# Tuning a nanobody against a cupredoxin-like domain

A phenylalanine sits between an isoleucine and an alanine on one strand of our target, an EfeO-type cupredoxin-like domain-containing protein from Corynebacterium. We will follow a nanobody through rounds of mutation against this protein. Every structure and outcome was computed, and experiments might tell a different story.

Here is the target: MALLAVLGVAGVNLLHERRAPTPADQIFAVDVDVEGMHFIPDSVEVPAGKYLVIDLHNGDDQAHDLKVGDVETGRIEPGKSAKLNVGTVTKPIAGYCTIAGHKMRGMTFEVGVAQA

And here is the starting nanobody: QVQLVESGGGLVQAGGSLRLSCAASGRTFSNYAMGWFRQAPGKEREFVAAISRSGRITYYADSVKGRFTISRDNAKNTVYLQMNSLKPEDTAVYYCAAVDGASYYAGLSDEYDYWGQGTQVTVSS

Computed backbone of the complex, before any changes:
């Protein structure tokens, strides 16, 4: 399968980065709200090498999700929240809502890397 | 913007339990991530536990994992720390803290904007 082939070398790195809980001083938490088919904020700058965790709350009146790289929240109904363990961030990562048409309408989320 | 008041501290024997409460003033409690920190005499303030705005994500210092549980009740504007299997080294002043921002290091005290006055926990051997 194409996904399994992608998970060969890079997938091992991603699984390793997401798997281990890290000391709390290495966890970079971001609270993100969804309103009007937008992520708020729609980007985050993460210090290099820190473990990104997103707490996503859907304050919109329709369902949404968030995919960042190869991890995703799954469907989040209006008024509900979900946790996304993005993992250790060493390079920029693109994110978006996977519901049809939402990415094209600008429902995107960017993970950048900040100097520590 | 928010005032935090801890309660529930006291003297307890080793192996015992305590539940700390932190009452927050204000209608915006649900907008804050919350944390518990502690400081023993002569030591630096150290991270204990934190909880996200929604309450779905919790973080713990390694020294308390499996013994302490952080929780929150947004309807009551309150965050809790259930402390089980207490040890003399848990003796400290425990502080409740809140983050006024969308992103933060969960375990770094400098990330927290509002602080309570603390409640003393003393664990006797």
């Amino acid at each position: 399968m194409a996904l399994l082939a992608v998970l060969g070398v890079a997938g091992v790195n991603l699984l390793h980065e997401r798997r281990a809980p890290t000391p709390a001083d290495q966890i970079f938490a971001v609270d993100v709200d969804v309103e009007g088919m937008h992520f708020i904020p729609d980007s985050v700058e993460v210090p290099a090498g820190k473990y990104l965790v997103i707490d996503l709350h859907n304050g919109d009146d329709q369902a949404h999700d968030l995919k960042v790289g190869d991890v995703e929240t799954g469907r989040i109904e209006p008024g509900k929240s979900a946790k996304l363990n993005v993992g250790t961030v060493t390079k920029p990562i693109a994110g978006y809502c996977t519901i049809a048409g939402h990415k094209m309408r600008g429902m995107t989320f960017e993970v950048g890397v900040a100097q520590a | 913007q928010v005032q935090l008041v801890e309660s529930g501290g006291g003297l307890v024997q080793a192996g015992g339990s305590l539940r700390l409460s932190c009452a927050a003033s204000g209608r915006t409690f649900s907008n804050y991530a919350m944390g518990w920190f502690r400081q023993a005499p002569g030591k630096e303030r150290e991270f204990v536990a934190a909880i996200s705005r929604s309450g779905r994500i919790t973080y713990y210092a390694d020294s308390v994992k499996g013994r302490f549980t952080i929780s929150r009740d947004n309807a009551k504007n309150t965050v809790y720390l259930q402390m089980n299997s207490l040890k003399p080294e848990d003796t400290a002043v425990y502080y409740c803290a809140a983050v006024d921002g969308a992103s933060y290091y969960a375990g770094l005290s400098d990330e927290y904007d509002y602080w309570g006055q603390g409640t003393q926990v003393t664990v006797s051997s």

Numbering runs sequentially along each chain, and all mutations are in the binder. At the outset, the nanobody had no reliably modelled position on the target.

## CDR3 and the strand around target F28

We began with A106P, and predicted affinity climbed sharply. The nanobody now docked, with the proline against target I27 and A29. Proline restricts the backbone, so it may have shaped the loop to fit this nonpolar patch. This became the best design so far.

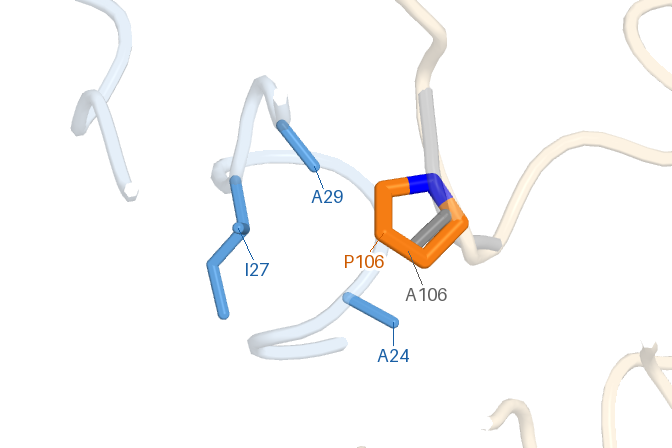
A106P beside target A24, I27 and A29, with the old side chain gray, the new one orange and target residues blue. Only one of the repeated predictions is pictured each time, with dashes for its possible hydrogen bonds; the discussion ignores those that don't recur across predictions.

Introducing Y104A severely impaired predicted binding. The tyrosine had rested on target A29, and their backbones had shared a hydrogen bond. With alanine, no convincing complex emerged. Alanine can still make backbone bonds, so perhaps this design needed the ring's support. We kept tyrosine.

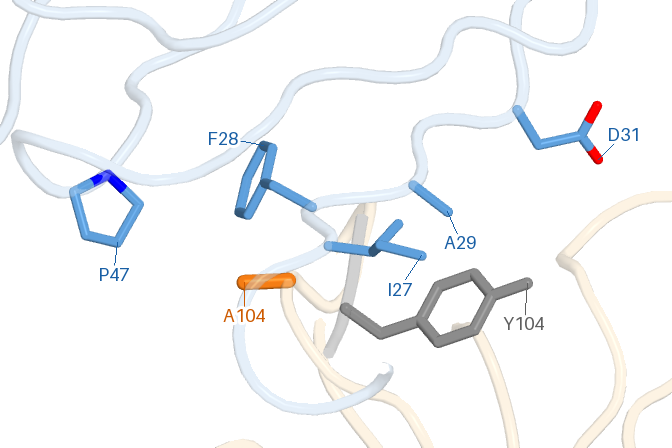
Y104A with target I27, F28, A29, D31 and P47.

For predicted binding, Y105M was beneficial, and it was carried forward. Tyrosine had touched target F28, P47 and K50, while methionine kept only F28 and K50. Elsewhere, binder S52 lost packing against target D55, and binder R56 traded its hydrogen bond to the backbone of target S81 for one to the side chain. A flexible nonpolar chain may suit F28, though the contacts don't clearly explain the gain.

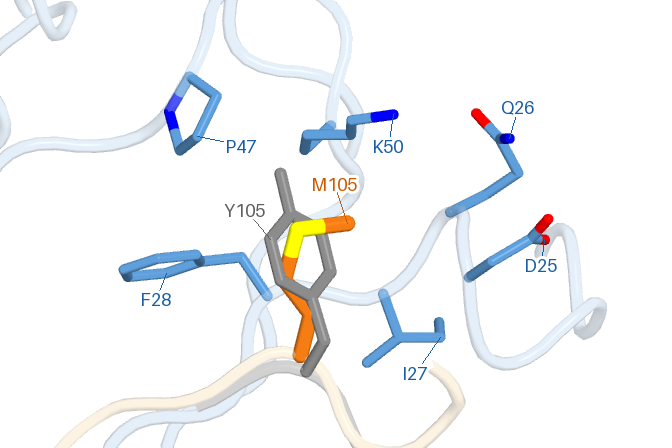
Y105M near target F28, P47 and K50.

## The aspartates and the neighboring helix

With S52I in CDR2, predicted affinity was preserved. Serine's hydrogen bond to target D55 gave way to simple packing, and binder R53 lost its salt bridge to target D33. The added nonpolar contact may have offset those losses, but serine stayed.

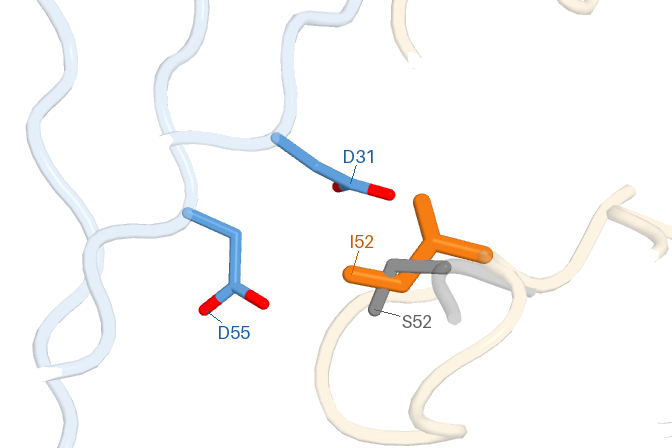
S52I beside target D31 and D55.

Back in CDR3, G107I greatly weakened modelled binding. Glycine had only grazed target A24 and D25, in a helix, yet isoleucine left the binder without a dependable placement. The loop probably needed glycine's small size or backbone freedom, and we retained it.

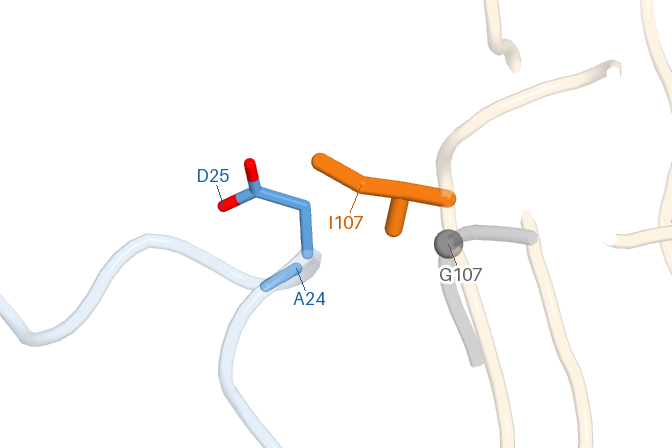
G107I with target A24 and D25.

S54P proved inconsequential for predicted binding and was not adopted. Serine had hydrogen-bonded to target D55, whereas proline merely brushed D31 and D55. The salt bridge from binder R53 to target D33 also disappeared, suggesting that neither bond was essential.

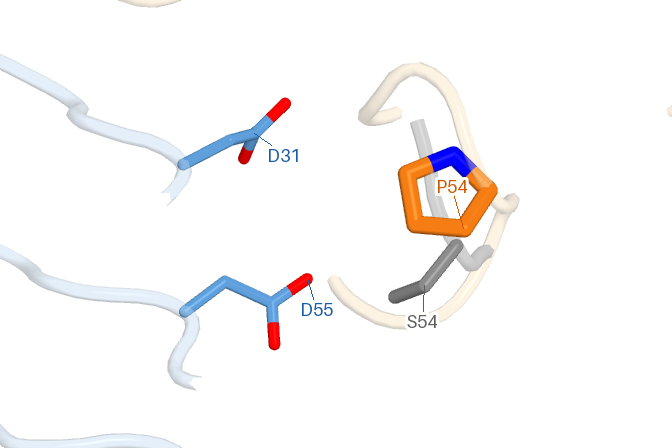
S54P near target D31 and D55.

## The strand from target I27 to D33

When P106Y was made, predicted affinity fell steeply. Tyrosine touched target I27 and A29 just as proline had, and binder M105 even gained contact with I27. The contacts don't explain this, but it fits the idea that proline mattered for loop shape. Proline remained.

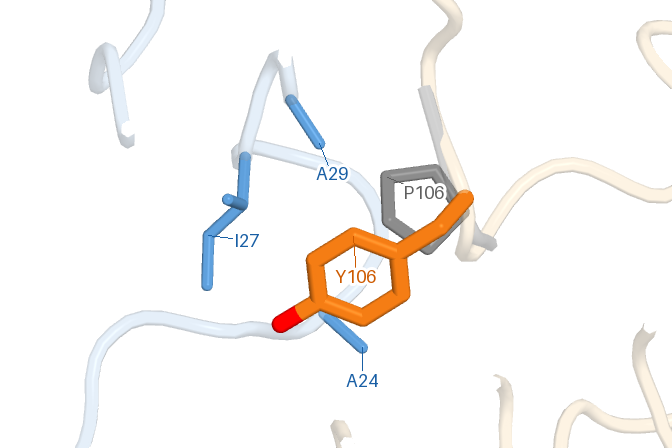
P106Y beside target A24, I27 and A29.

Putting R53F into the binder badly impaired computed binding. Arginine had formed salt bridges with target D31 and D33. Phenylalanine cannot, and the nanobody shifted to a different pose, with the ring against target A94, T108 and E110. The positive charge had likely helped position CDR2, and we kept it.

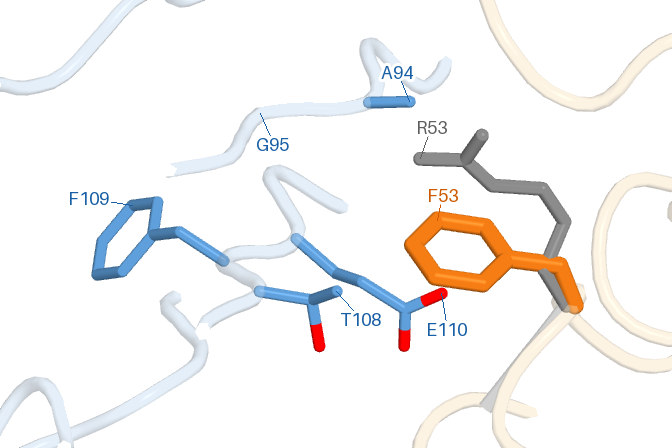
R53F with target A94, T108 and E110, the earlier binder overlaid.

For predicted binding, A102W made little difference. Alanine had touched target P41 and made a backbone-to-backbone hydrogen bond with D31. Tryptophan kept both and reached target V30 and V44 as well. There was apparently room for bulk but no reward, so alanine stayed.

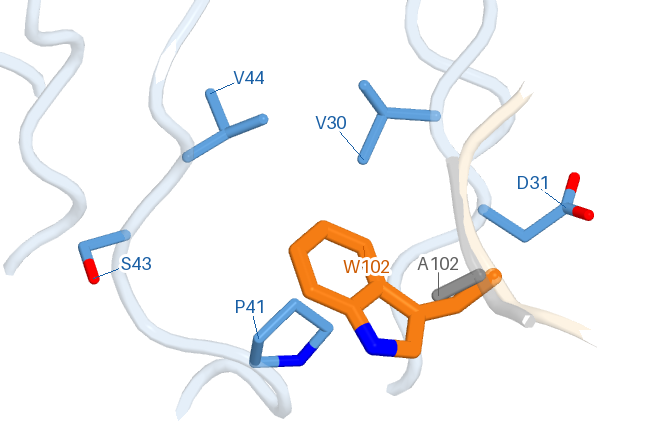
A102W among target V30, D31, P41 and V44.

## CDR2 and the polar face

With R56P, modelled affinity held steady. Arginine had offered a salt bridge to target D55 and a hydrogen bond to S81, while proline hardly reached D55. Its neighbors may have compensated, since binder S54 now bonded to S81 and binder S52 leaned on D55. The mutation was set aside.

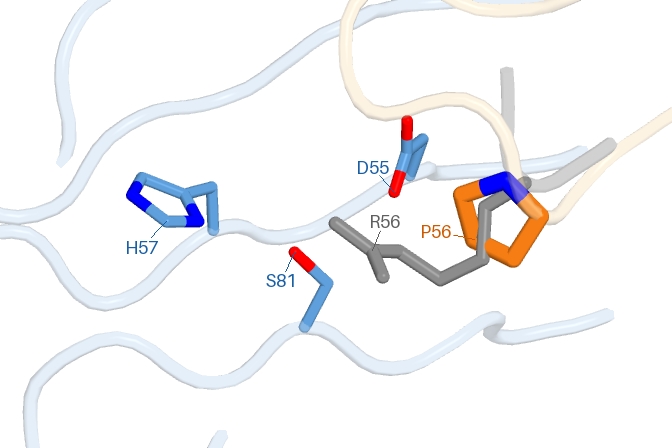
R56P near target D55, H57 and S81.

Introduced into the binder, R53E impaired predicted binding. Glutamate still touched target D31, but the salt bridges to D31 and D33 were replaced by a negative charge close to D31. Together with the phenylalanine result, this suggested that the acidic patch favored a positive partner. Arginine remained.

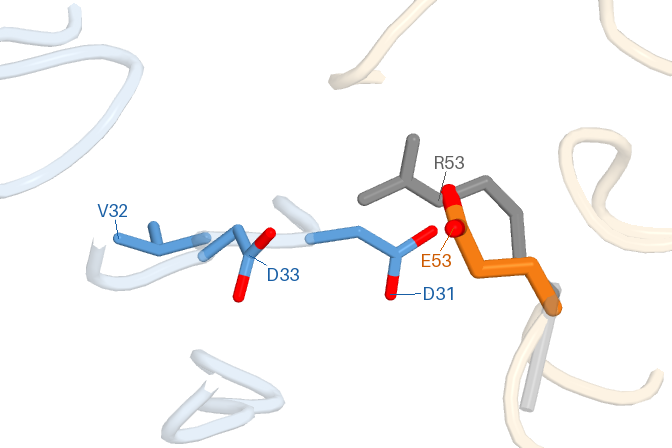
R53E facing target D31, V32 and D33.

## The nonpolar patch at target I27 and A29

P106E was very harmful to predicted binding and was discarded. Proline's contacts with target I27 and A29 gave way to no credible docking at all. Glutamate presumably loosened the loop, as alanine and tyrosine may have, while also bringing charge to a nonpolar surface.

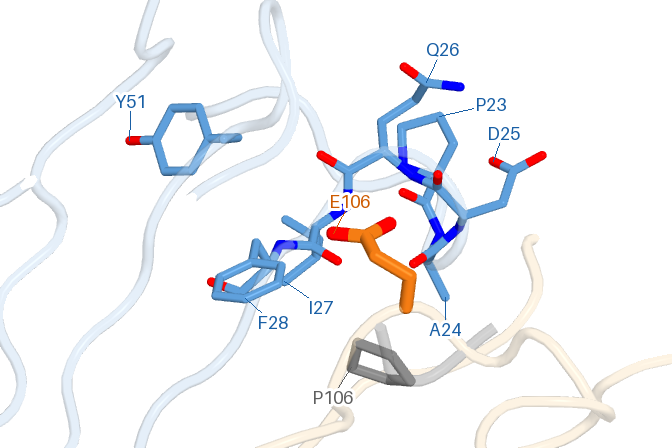
P106E overlaid on the earlier design's pose, near target A24, D25, I27 and F28.

## Between target D31 and D55

When S52N was made, predicted affinity rose substantially, giving a new best design so far. Serine had hydrogen-bonded to target D55. Asparagine bonded to both D31 and D55 and nestled against D31. Its longer amide could span the aspartates, something neither serine nor isoleucine had done, which plausibly explains the gain. Binder M105 also picked up target P47, although binder R53 lost its salt bridge to target D33.

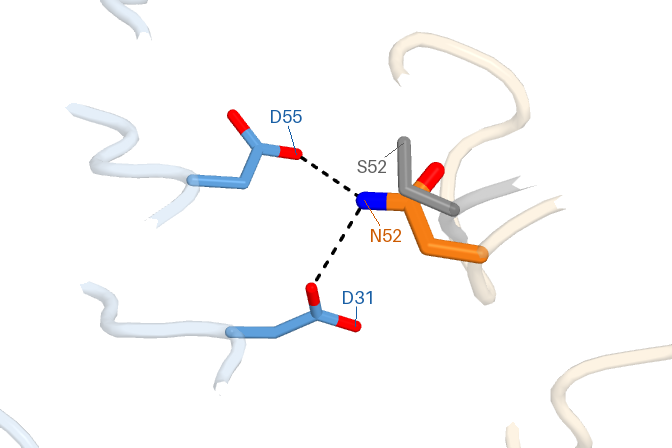
S52N with target D31 and D55.

## The tyrosines around target A29

Introducing Y104S had essentially no effect on predicted binding and was not carried forward. Serine lost the ring's packing on target A29 but kept the backbone hydrogen bond. Why had alanine fared so differently? The binder had since acquired Y105M/S52N, which may have made the ring dispensable, or serine itself may suit the loop better. These rounds cannot separate those possibilities.

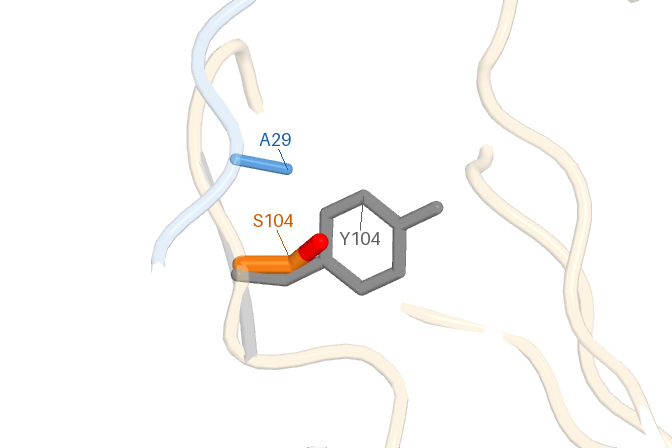
Y104S beside target A29.

Y59A, in CDR2, was harmful to modelled binding. Tyrosine had covered target I27 and A29, whereas alanine only skimmed A24 and I27. Binder I57 gained contact with target A29 and V53, but binder G107 lost its backbone hydrogen bond to target A24. The ring may have helped seat both loops, and we kept it.

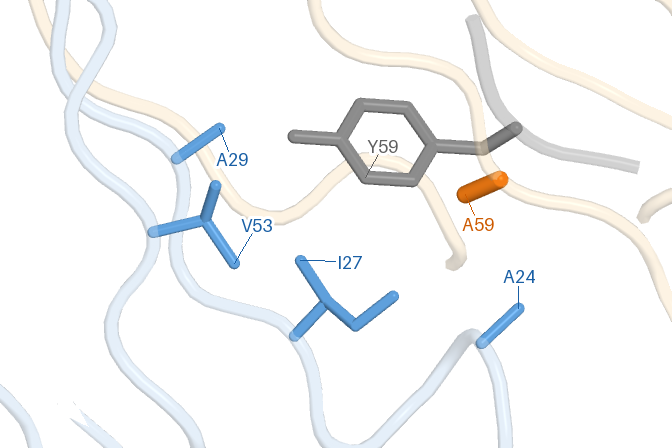
Y59A with target A24, I27, A29 and V53.

With Y59M, predicted affinity dropped sharply, so tyrosine stayed. Methionine reached target I27 but missed A29. As with alanine, binder G107 lost its bond to target A24, and binder M105 let go of target P47. Nonpolar character alone apparently could not replace the broad ring, though the contacts don't explain why methionine fared worse than alanine.

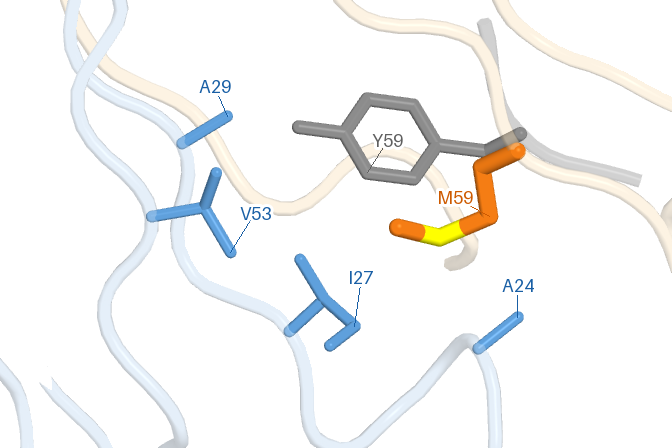
Y59M with target A24, I27, A29 and V53.

## What this target wants

The best design overall carried A106P/Y105M/S52N. It was predicted to bind far better than the start, with a confidently modelled interface.

Here is its sequence: QVQLVESGGGLVQAGGSLRLSCAASGRTFSNYAMGWFRQAPGKEREFVAAINRSGRITYYADSVKGRFTISRDNAKNTVYLQMNSLKPEDTAVYYCAAVDGASYMPGLSDEYDYWGQGTQVTVSS

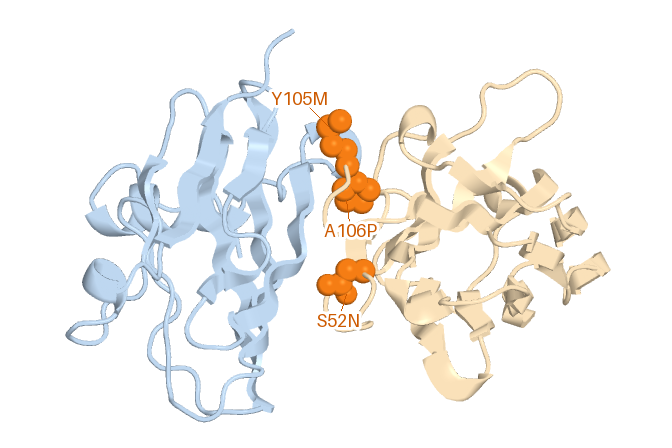
The final complex, with the target pale blue, the binder pale orange and side chains differing from the start as orange spheres.

The predictions favor a CDR3 that lies along the target's strand, with the backbones of binder A102, Y104 and G107 bonding to target D31, A29 and A24, respectively. In that loop, they favor methionine at 105 against target F28, proline at 106 against I27, and glycine at 107 beside the helix. In CDR2, they favor an aromatic ring at 59 over target I27 and A29, an amide at 52 between D31 and D55, and a positive charge at 53 facing D31.

Binder positions 54, 56 and 102 tolerated the mutations tried, while 104 gave mixed results. The predictions argue against replacing the binder's P106 or Y59, adding bulk at 107, or putting an acidic or aromatic side chain at 53.